Q: What is the target, and where do we begin?
A: It is an Smr domain-containing protein from bacteria, and the sequence may be only one domain of it. The binder is an 83-residue minibinder built from helices.
Target: MADVSDGRDEPVILPIEDSLDLHAFAPRDIPSVVDEYLRAARQRGLGEVRLIHGRGTGAQRAVVQSLLAAHPLVARFFDAPPERGGWGATVVVLKA
Starting binder: SEIILIMILLQLFMSKEKREEYRDRFEELRRLKEEYERTRDPEILRRIQEIFRELKKAMGPEAVREFEEFKRGAIAELRRRKQ

Here is the predicted structure of the unmutated complex.
């Protein structure tokens, strides 16, 4: 079966992005942004997402990971592997 | 806020390449949202809405249709949680 057209098929499915760039939001909004994003991602059917917060001093990473540790939809989280942003991003696995 | 939810949904429905191409627009949205919350100036809101339209045009008509349907459900859920 030659499903070779899957690389450019617009009619099959719409692209679903599994990451959010937190730099687009003000720091004081991050708790609500993380909460709303995880809800939307789960509603969209994603099981794993990546939050891009940057490395800097590590302050935003710490804030984001503390929110994830307390979030009811989160099964686990960890720093992204080097090829996906390393310390600048956090991978989030959502509960089923 | 509904503005934050819409900004999140725009990223969900735009490809990585499009999000990068329009990075300056997302940065402008952040600034305008901050200003709007401080001033409640309707001209700031109008500019935010203009940028939303630009970003929706960039995602294409099929994606916009799905975006609008998803947004409607997500806003309804947000409002229910805030009661």

Q: How far can the outcomes be trusted?
A: Every verdict on binding here is a computed prediction that rests on a score of the modelled interface, and the structures are modelled too; nothing is measured.

Q: What does the site look like?
A: It mixes grease and charge. The target offers hydrophobic side chains at I13, L14, I16, L20, F25, V33 and Y37. Around them sit acids (E17, D21, D29, E36) and bases (R28, R39, R44, R50). The starting binder meets this surface with helices 1, 2 and 4. Helix 1 supplies much of the greasy contact, through residues such as I4, M7 and I8, while helices 2 and 4 bring mostly charged side chains, plus F70 against the target's A40, Q43 and R44.

Q: Trial 1 is R81Q, on helix 4. What is at stake?
A: Binder R81 forms a salt bridge with the target's E36 and lies against R39, despite sharing R39's positive charge. The replacement is predicted to weaken binding, so the incumbent stays. Q81 only grazes R39, and the salt bridge is gone. A likely reason is that glutamine is polar but uncharged, so it cannot replace the attraction to E36.

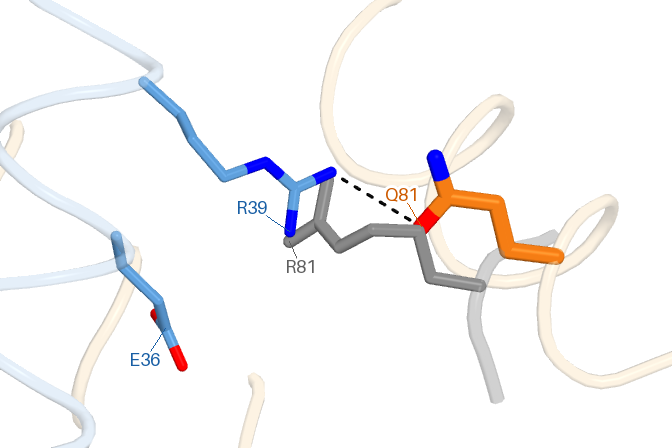
R81Q in close-up, with the old binder side chain gray, the new one orange, and the target's E36 and R39 blue. These views use one predicted model apiece and draw its polar contacts as dashes; a bond that most other predictions lack is treated as absent in the text.

Q: Trial 2 joins two replacements, F13L + E37P. What do the old residues do?
A: Binder F13, near the end of helix 1, rests on the target's R44. E37, on helix 2, pairs with R28 but also sits near the like-charged D29. The pair is computed to be strongly unfavorable, and the incumbent stays. L13 now only brushes L14, and P37 only brushes R28. Binder K16 and R19 also lose some of their hold on E17 and S19. Proline tends to disrupt helices, which may contribute, but the trial cannot divide the blame.

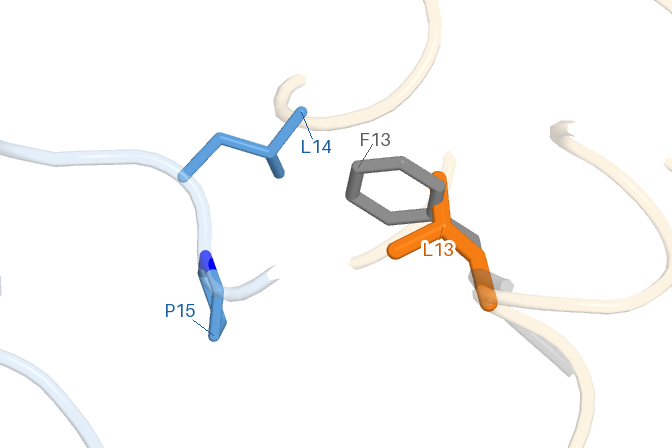
F13L in close-up, with the old binder laid onto the new pose and the target's L14 and P15 drawn.

Q: Trial 3 is R30K + A63R. Where do these sit?
A: Binder R30, on helix 2, lies over the target's A24, F25 and A26. A63, on helix 4, makes only slight contact with L14. Together the replacements make the design superior by the score, and both are carried forward. K30 keeps A24 and F25, and its side chain hydrogen-bonds to the backbone of H23. R63 covers L14 and hydrogen-bonds to the backbone of P15, though it comes near the like-charged R44. The longer, polar side chain at 63 plausibly helps by reaching more of the target, but neither replacement is tested alone.

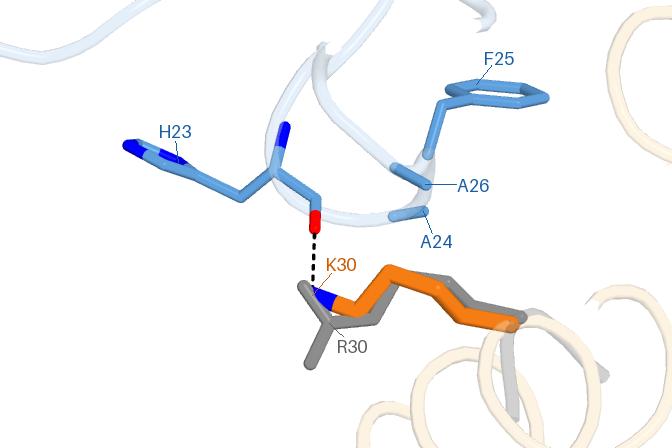
R30K in close-up, with the target's H23, A24, F25 and A26.

Q: Trial 4 is I8F, in the middle of helix 1. What does I8 touch?
A: Binder I8 sits among the target's F25, V33, E36 and Y37. With phenylalanine there, the modelled interaction gets much weaker, and I8 is kept. F8 still meets F25, E36 and Y37 and adds A40, but loses V33. The count of neighbours hardly changes, so the cause may be fit: a bulky ring could suit this pocket less well than isoleucine.

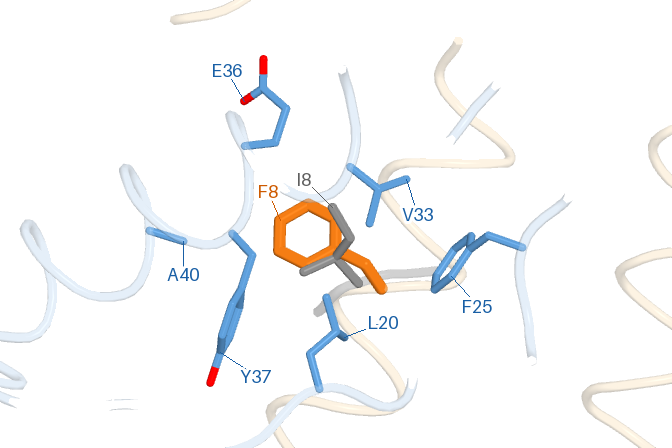
I8F in close-up, with the target's L20, F25, V33, E36, Y37 and A40.

Q: Trial 5 is F13S + L78F. What are the starting contacts?
A: In the incumbent, binder F13 touches the target's I16 as well as R44. L78, on helix 4, only skims E36. The combination is inferior by the score and is dropped. S13 has no lasting contact with the target, while F78 settles against E36. F70 also loses its contact with Q43. Serine is small and polar, so it probably gives up the greasy contact that F13 makes; whether F78 helps or hurts is unclear from this trial.

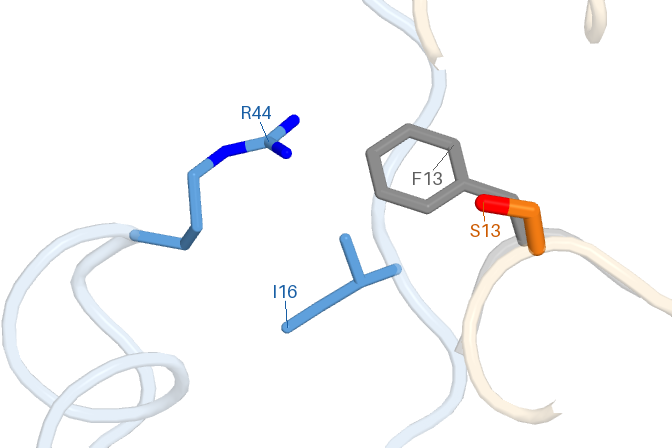
F13S in close-up, with the target's I16 and R44.

Q: Trial 6 is M7L, a swap of one greasy residue for another. Does it matter?
A: Binder M7, on helix 1, rests on the target's F25. The replacement is expected to give a weaker binder, so methionine stays. L7 still rests on F25, and no other contact is recorded as changing, so the contacts don't explain the loss. Leucine's different shape may fill the space less well, but that is a guess.

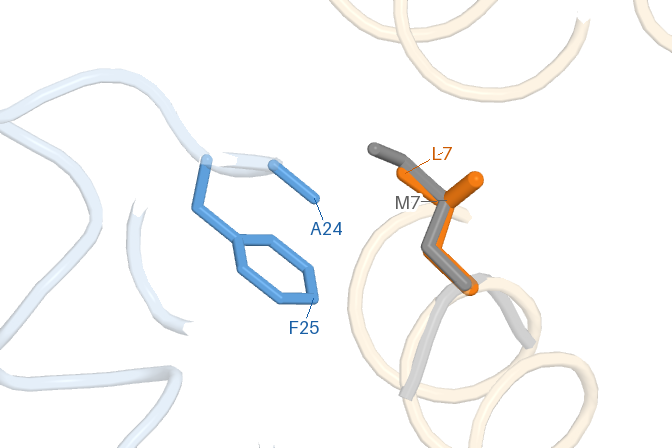
M7L in close-up, with the target's A24 and F25.

Q: Trial 7 is Q11H + K30R, the second of which restores the starting residue. What does Q11 do?
A: Binder Q11, on helix 1, lies against the target's L20 and D21, and its side chain hydrogen-bonds to the backbone of D21. K30 has its contacts with A24 and F25 and its bond to the backbone of H23. The pair is predicted to weaken binding, and neither replacement is kept. H11 holds L20 and gains A24 and F25 but loses D21, while R30 keeps its packing and loses the bond to H23. Two polar links vanish together, which may explain the drop, though not which replacement matters more.

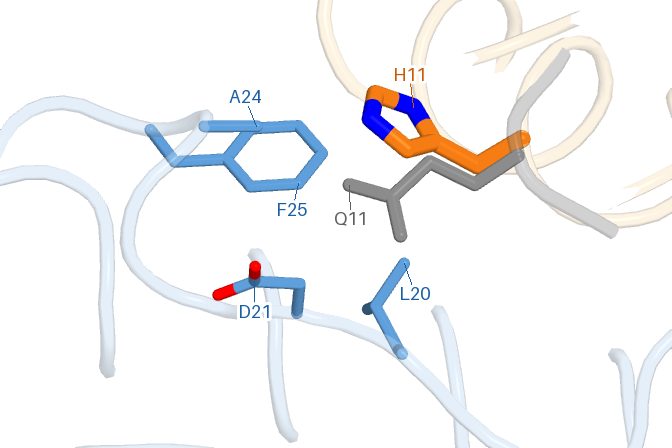
Q11H in close-up, with the target's L20, D21, A24 and F25.

Q: Trial 8 is L78F on its own. What happens?
A: Binder L78 still only skims the target's E36. This replacement is computed to be favorable, and F78 joins the incumbent. It lies firmly against E36, probably because the larger side chain covers more surface. The result also clarifies trial 5: since L78F alone helps, the loss there points to F13S.

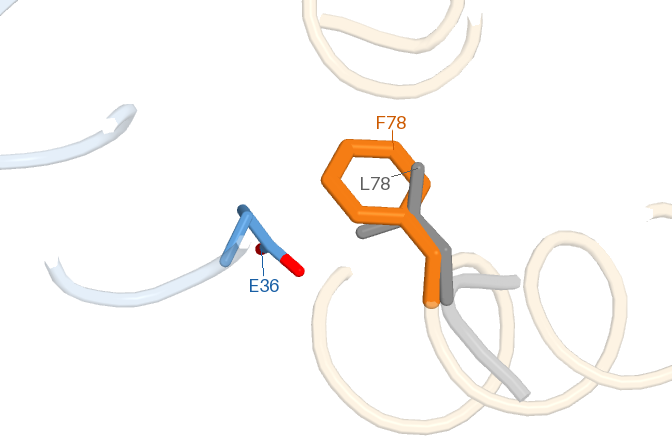
L78F in close-up, with the target's E36.

Q: Trial 9 is L12M + F78Y. What do those residues contribute?
A: Binder L12, on helix 1, touches the target's I16 and shares a backbone-to-backbone hydrogen bond with E17. F78 lies against E36. The modelled interaction gets stronger, and both replacements are carried forward. M12 keeps I16 and the backbone bond and adds Y37 and A40. Y78 keeps E36, while binder E66 loses its salt bridge with R44. Methionine's long, flexible side chain may account for the wider reach, but the gain belongs to the pair, since neither is tested alone.

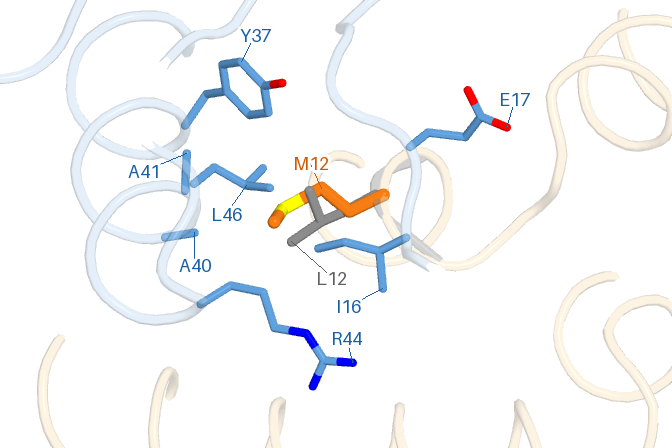
L12M in close-up, with the target's I16, E17, Y37 and A40 among the residues drawn.

Q: Trial 10 is I8V + R81V. Is a smaller residue at 8 tolerable?
A: Binder I8 now touches the target's L20, F25, V33, E36 and Y37, and R81 holds E36 and R39 as before. The double replacement is expected to be a weaker binder, so both old residues stay. V8 keeps F25, V33 and Y37 but loses L20 and E36, and V81 has no lasting contact. Valine is smaller than isoleucine and, at 81, has no charge for E36. Both changes could cost something, and the trial doesn't separate them.

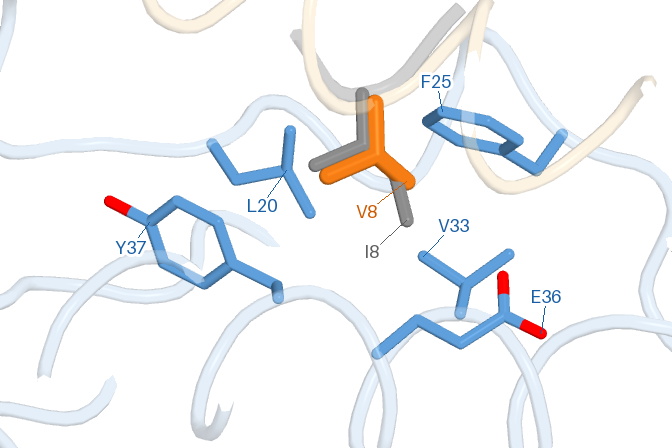
I8V in close-up, with the target's L20, F25, V33, E36 and Y37.

Q: Trial 11 is M14F + S15D, in the loop after helix 1. What is there to lose?
A: Little directly: binder M14 and S15 each only graze the target's E17. By the score the result is level with the incumbent, which is kept. F14 and D15 still only graze E17. Elsewhere, R19 loses its salt bridge with E17, while E66 regains one with R44 and R63 bonds to the backbone of P15. These shifts may offset one another.

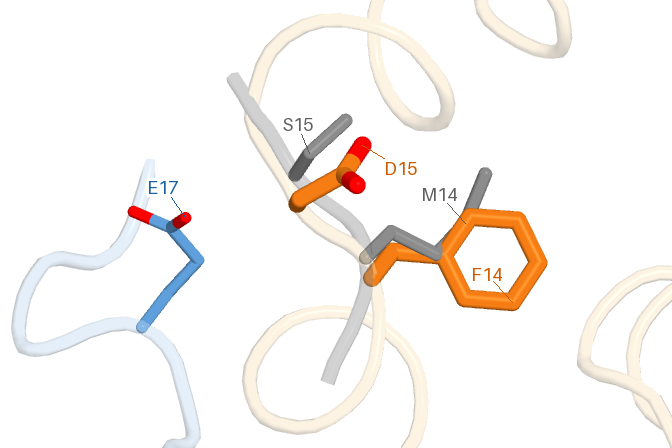
M14F and S15D in close-up, with the target's E17.

Q: Trial 12 is K30Y. Could an aromatic ring suit this spot?
A: Binder K30 covers the target's A24, F25 and A26 and bonds to the backbone of H23. The replacement is predicted to weaken binding severely, and lysine stays. Y30 meets F25, A26 and D29, with a hydrogen bond to D29, but the links to H23 and A24 are gone. Binder I4, I8 and Q11 each lose a contact too. The bulky, rigid ring may be hard to fit here without disturbing its neighbours.

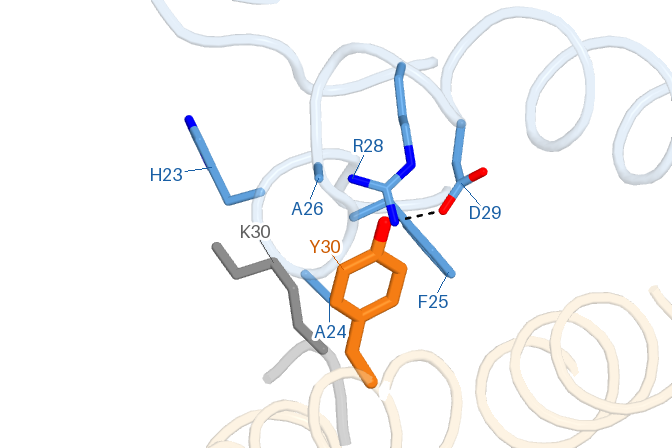
K30Y in close-up, with the target's H23, A24, F25, A26, R28 and D29.

Q: Trial 13 is I4V, near the start of helix 1. What does I4 hold?
A: Binder I4 rests on the target's D29 and V33. The score barely distinguishes the two versions, so the incumbent stays. V4 touches F25 instead. Both side chains are greasy and similar in shape, which may be enough at this position.

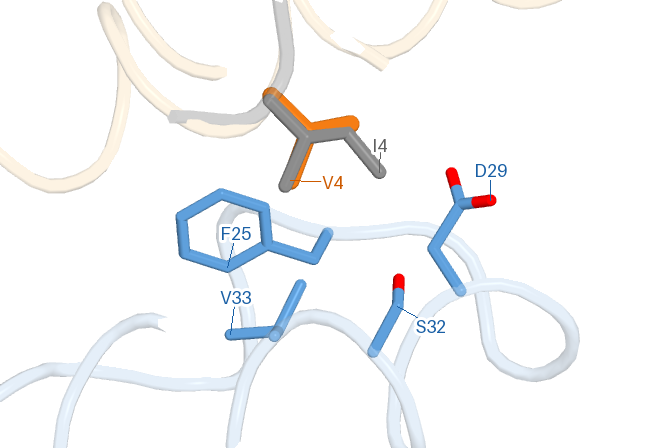
I4V in close-up, with the target's F25, D29, S32 and V33.

Q: Trial 14 is E37F. Does losing a salt bridge hurt?
A: Binder E37 pairs with the target's R28 while standing near D29, which is also negative. Predicted binding is essentially unchanged, and glutamate is kept. F37 has no lasting contact. Perhaps the attraction to R28 was already partly cancelled by repulsion from D29.

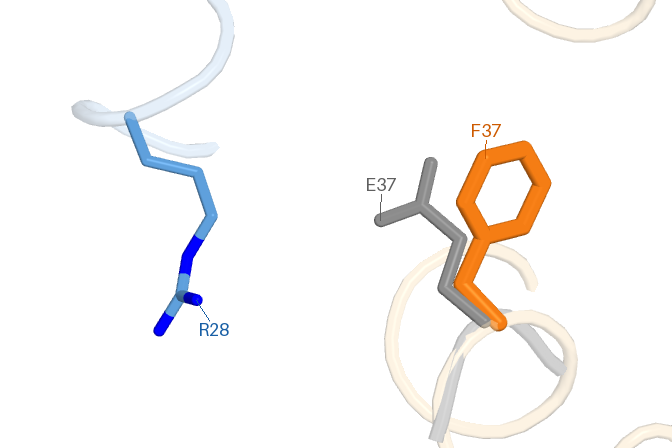
E37F in close-up, with the target's R28.

Q: Trial 15 is E62V, on helix 4. Is that residue involved?
A: Hardly: binder E62 only grazes the target's I13. The replacement leaves the score about where it was, and the incumbent stands. V62 makes no lasting contact, and R63 again comes near the like-charged R44. With so little contact before or after, a small effect is unsurprising.

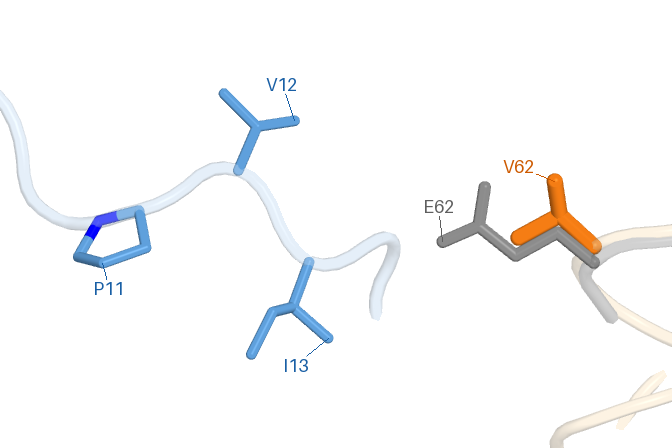
E62V in close-up, with the target's P11, V12 and I13.

Q: Trial 16 is K82R, which keeps the positive charge. Does it change anything?
A: Binder K82 only skims the target's E36. The design is computed to be neither clearly better nor clearly worse, so lysine stays. R82 settles on nothing in the target. The charge is the same and the residue is marginal, which fits a flat result.

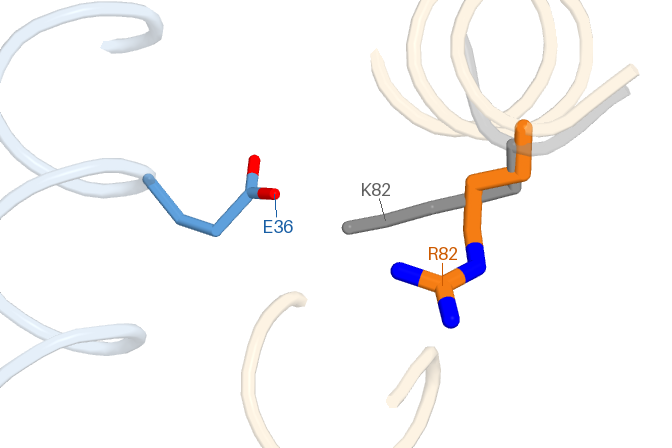
K82R in close-up, with the target's E36.

Q: Trial 17 is I4W + R81W, two large aromatics. What do they displace?
A: Binder I4 leaves the target's D29 and V33, and R81 leaves its salt bridge with E36 and its contact with R39. The pair is far inferior by the score, and neither is kept. W4 touches S32 and V33, and W81 still lies against R39, but the salt bridge is lost. Tryptophan is much bulkier than isoleucine and lacks arginine's charge, so either site could be responsible.

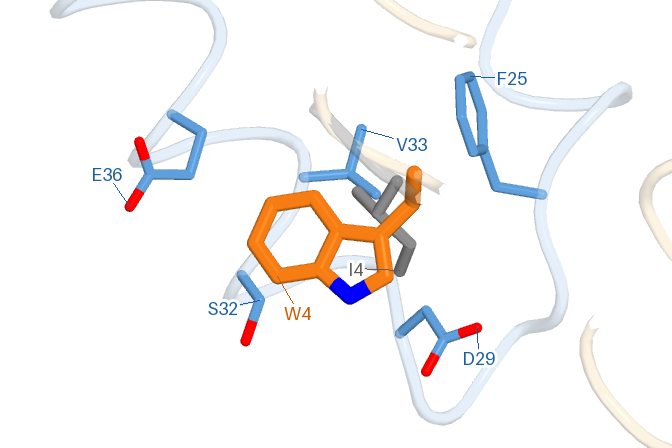
I4W in close-up, with the target's F25, D29, S32, V33 and E36.

Q: Trial 18 is F26Y + K30E. Can position 30 take the opposite charge?
A: Binder F26, on helix 2, only brushes the target's A24, while K30 has its packing and its bond to the backbone of H23. The pair comes out roughly even with the incumbent, which remains. Y26 still only brushes A24. E30 keeps A24, F25 and A26 and bonds to the backbone of A26 instead of H23. That may be why the charge reversal costs little: a flexible polar side chain still finds a backbone partner.

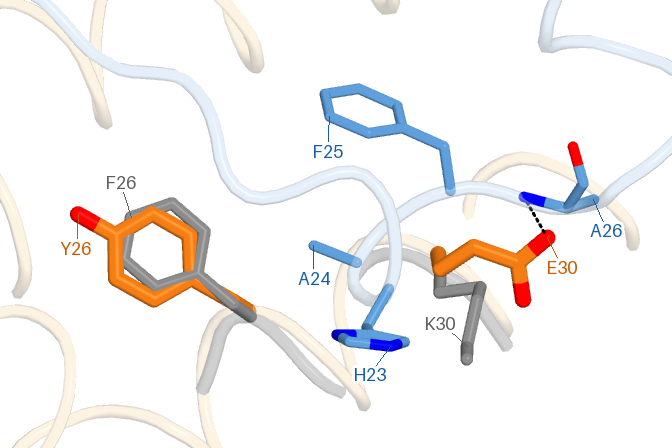
F26Y and K30E in close-up, with the target's H23, A24, F25 and A26.

Q: Trial 19 is E34Y + E62D. What does E34 do?
A: Binder E34, on helix 2, pairs with the target's R28 and sits near the like-charged D29; E62 only grazes I13. Predicted strength holds steady, and the incumbent stays. Y34 lies against R28 without a salt bridge, and D62 has no lasting contact. The ring's contact with R28 may make up for the lost charge pair.

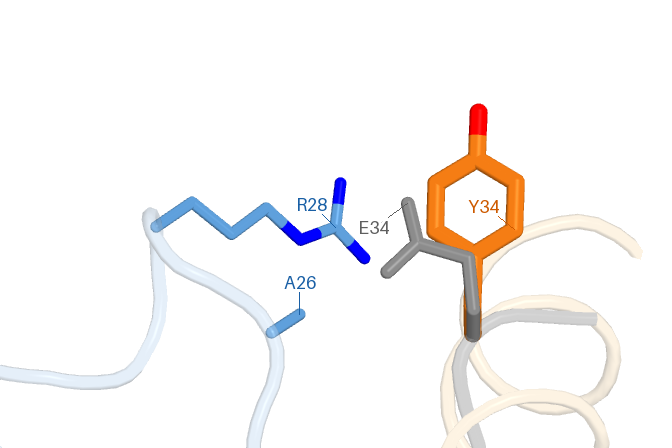
E34Y in close-up, with the target's A26 and R28.

Q: Which design is the overall best?
A: The incumbent set in trial 9. It differs from the start by L12M, R30K, A63R and L78Y, and is predicted to bind far more strongly than the starting design.
Final binder: SEIILIMILLQMFMSKEKREEYRDRFEELKRLKEEYERTRDPEILRRIQEIFRELKKAMGPERVREFEEFKRGAIAEYRRRKQ

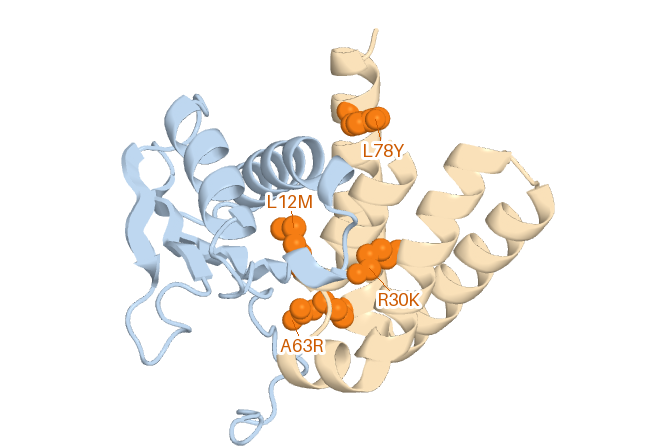
The whole final complex, with the target pale blue, the binder pale orange, and the side chains that differ from the start as orange spheres.

Q: What, then, does this target want from a binder?
A: The predictions favor a well-fitted greasy face on helix 1. Position 8 wants isoleucine against L20, F25, V33 and Y37: phenylalanine fares far worse, and valine looks poorer, though only alongside a change at 81. Position 7 favors methionine over leucine. Position 13 wants phenylalanine near I16 and R44; serine appears costly, and leucine is tried only beside a proline. Position 12 seems to suit methionine, and position 4 accepts isoleucine or valine, with tryptophan doubtful.

Around that face, polar side chains do the work. Position 81 favors arginine, which pairs with E36; its uncharged replacement glutamine loses ground, and valine and tryptophan appear only in losing pairs. Position 30 suits a flexible polar residue that can reach the target's backbone, and tyrosine is strongly disfavored. Glutamine at 11 is worth keeping for its link to D21, though histidine is tried only in company. Arginine at 63 belongs to an improved pair, and at 78 a large aromatic covers E36 better than leucine.

Elsewhere there is freedom. Positions 14, 15, 62 and 82 touch little, and the glutamates at 34 and 37 can be replaced by aromatics with little predicted change. What to avoid is bulk forced in at 8 or 30, loss of the charge at 81, and the assumption that keeping a contact keeps the strength: M7L keeps its contact and still scores worse.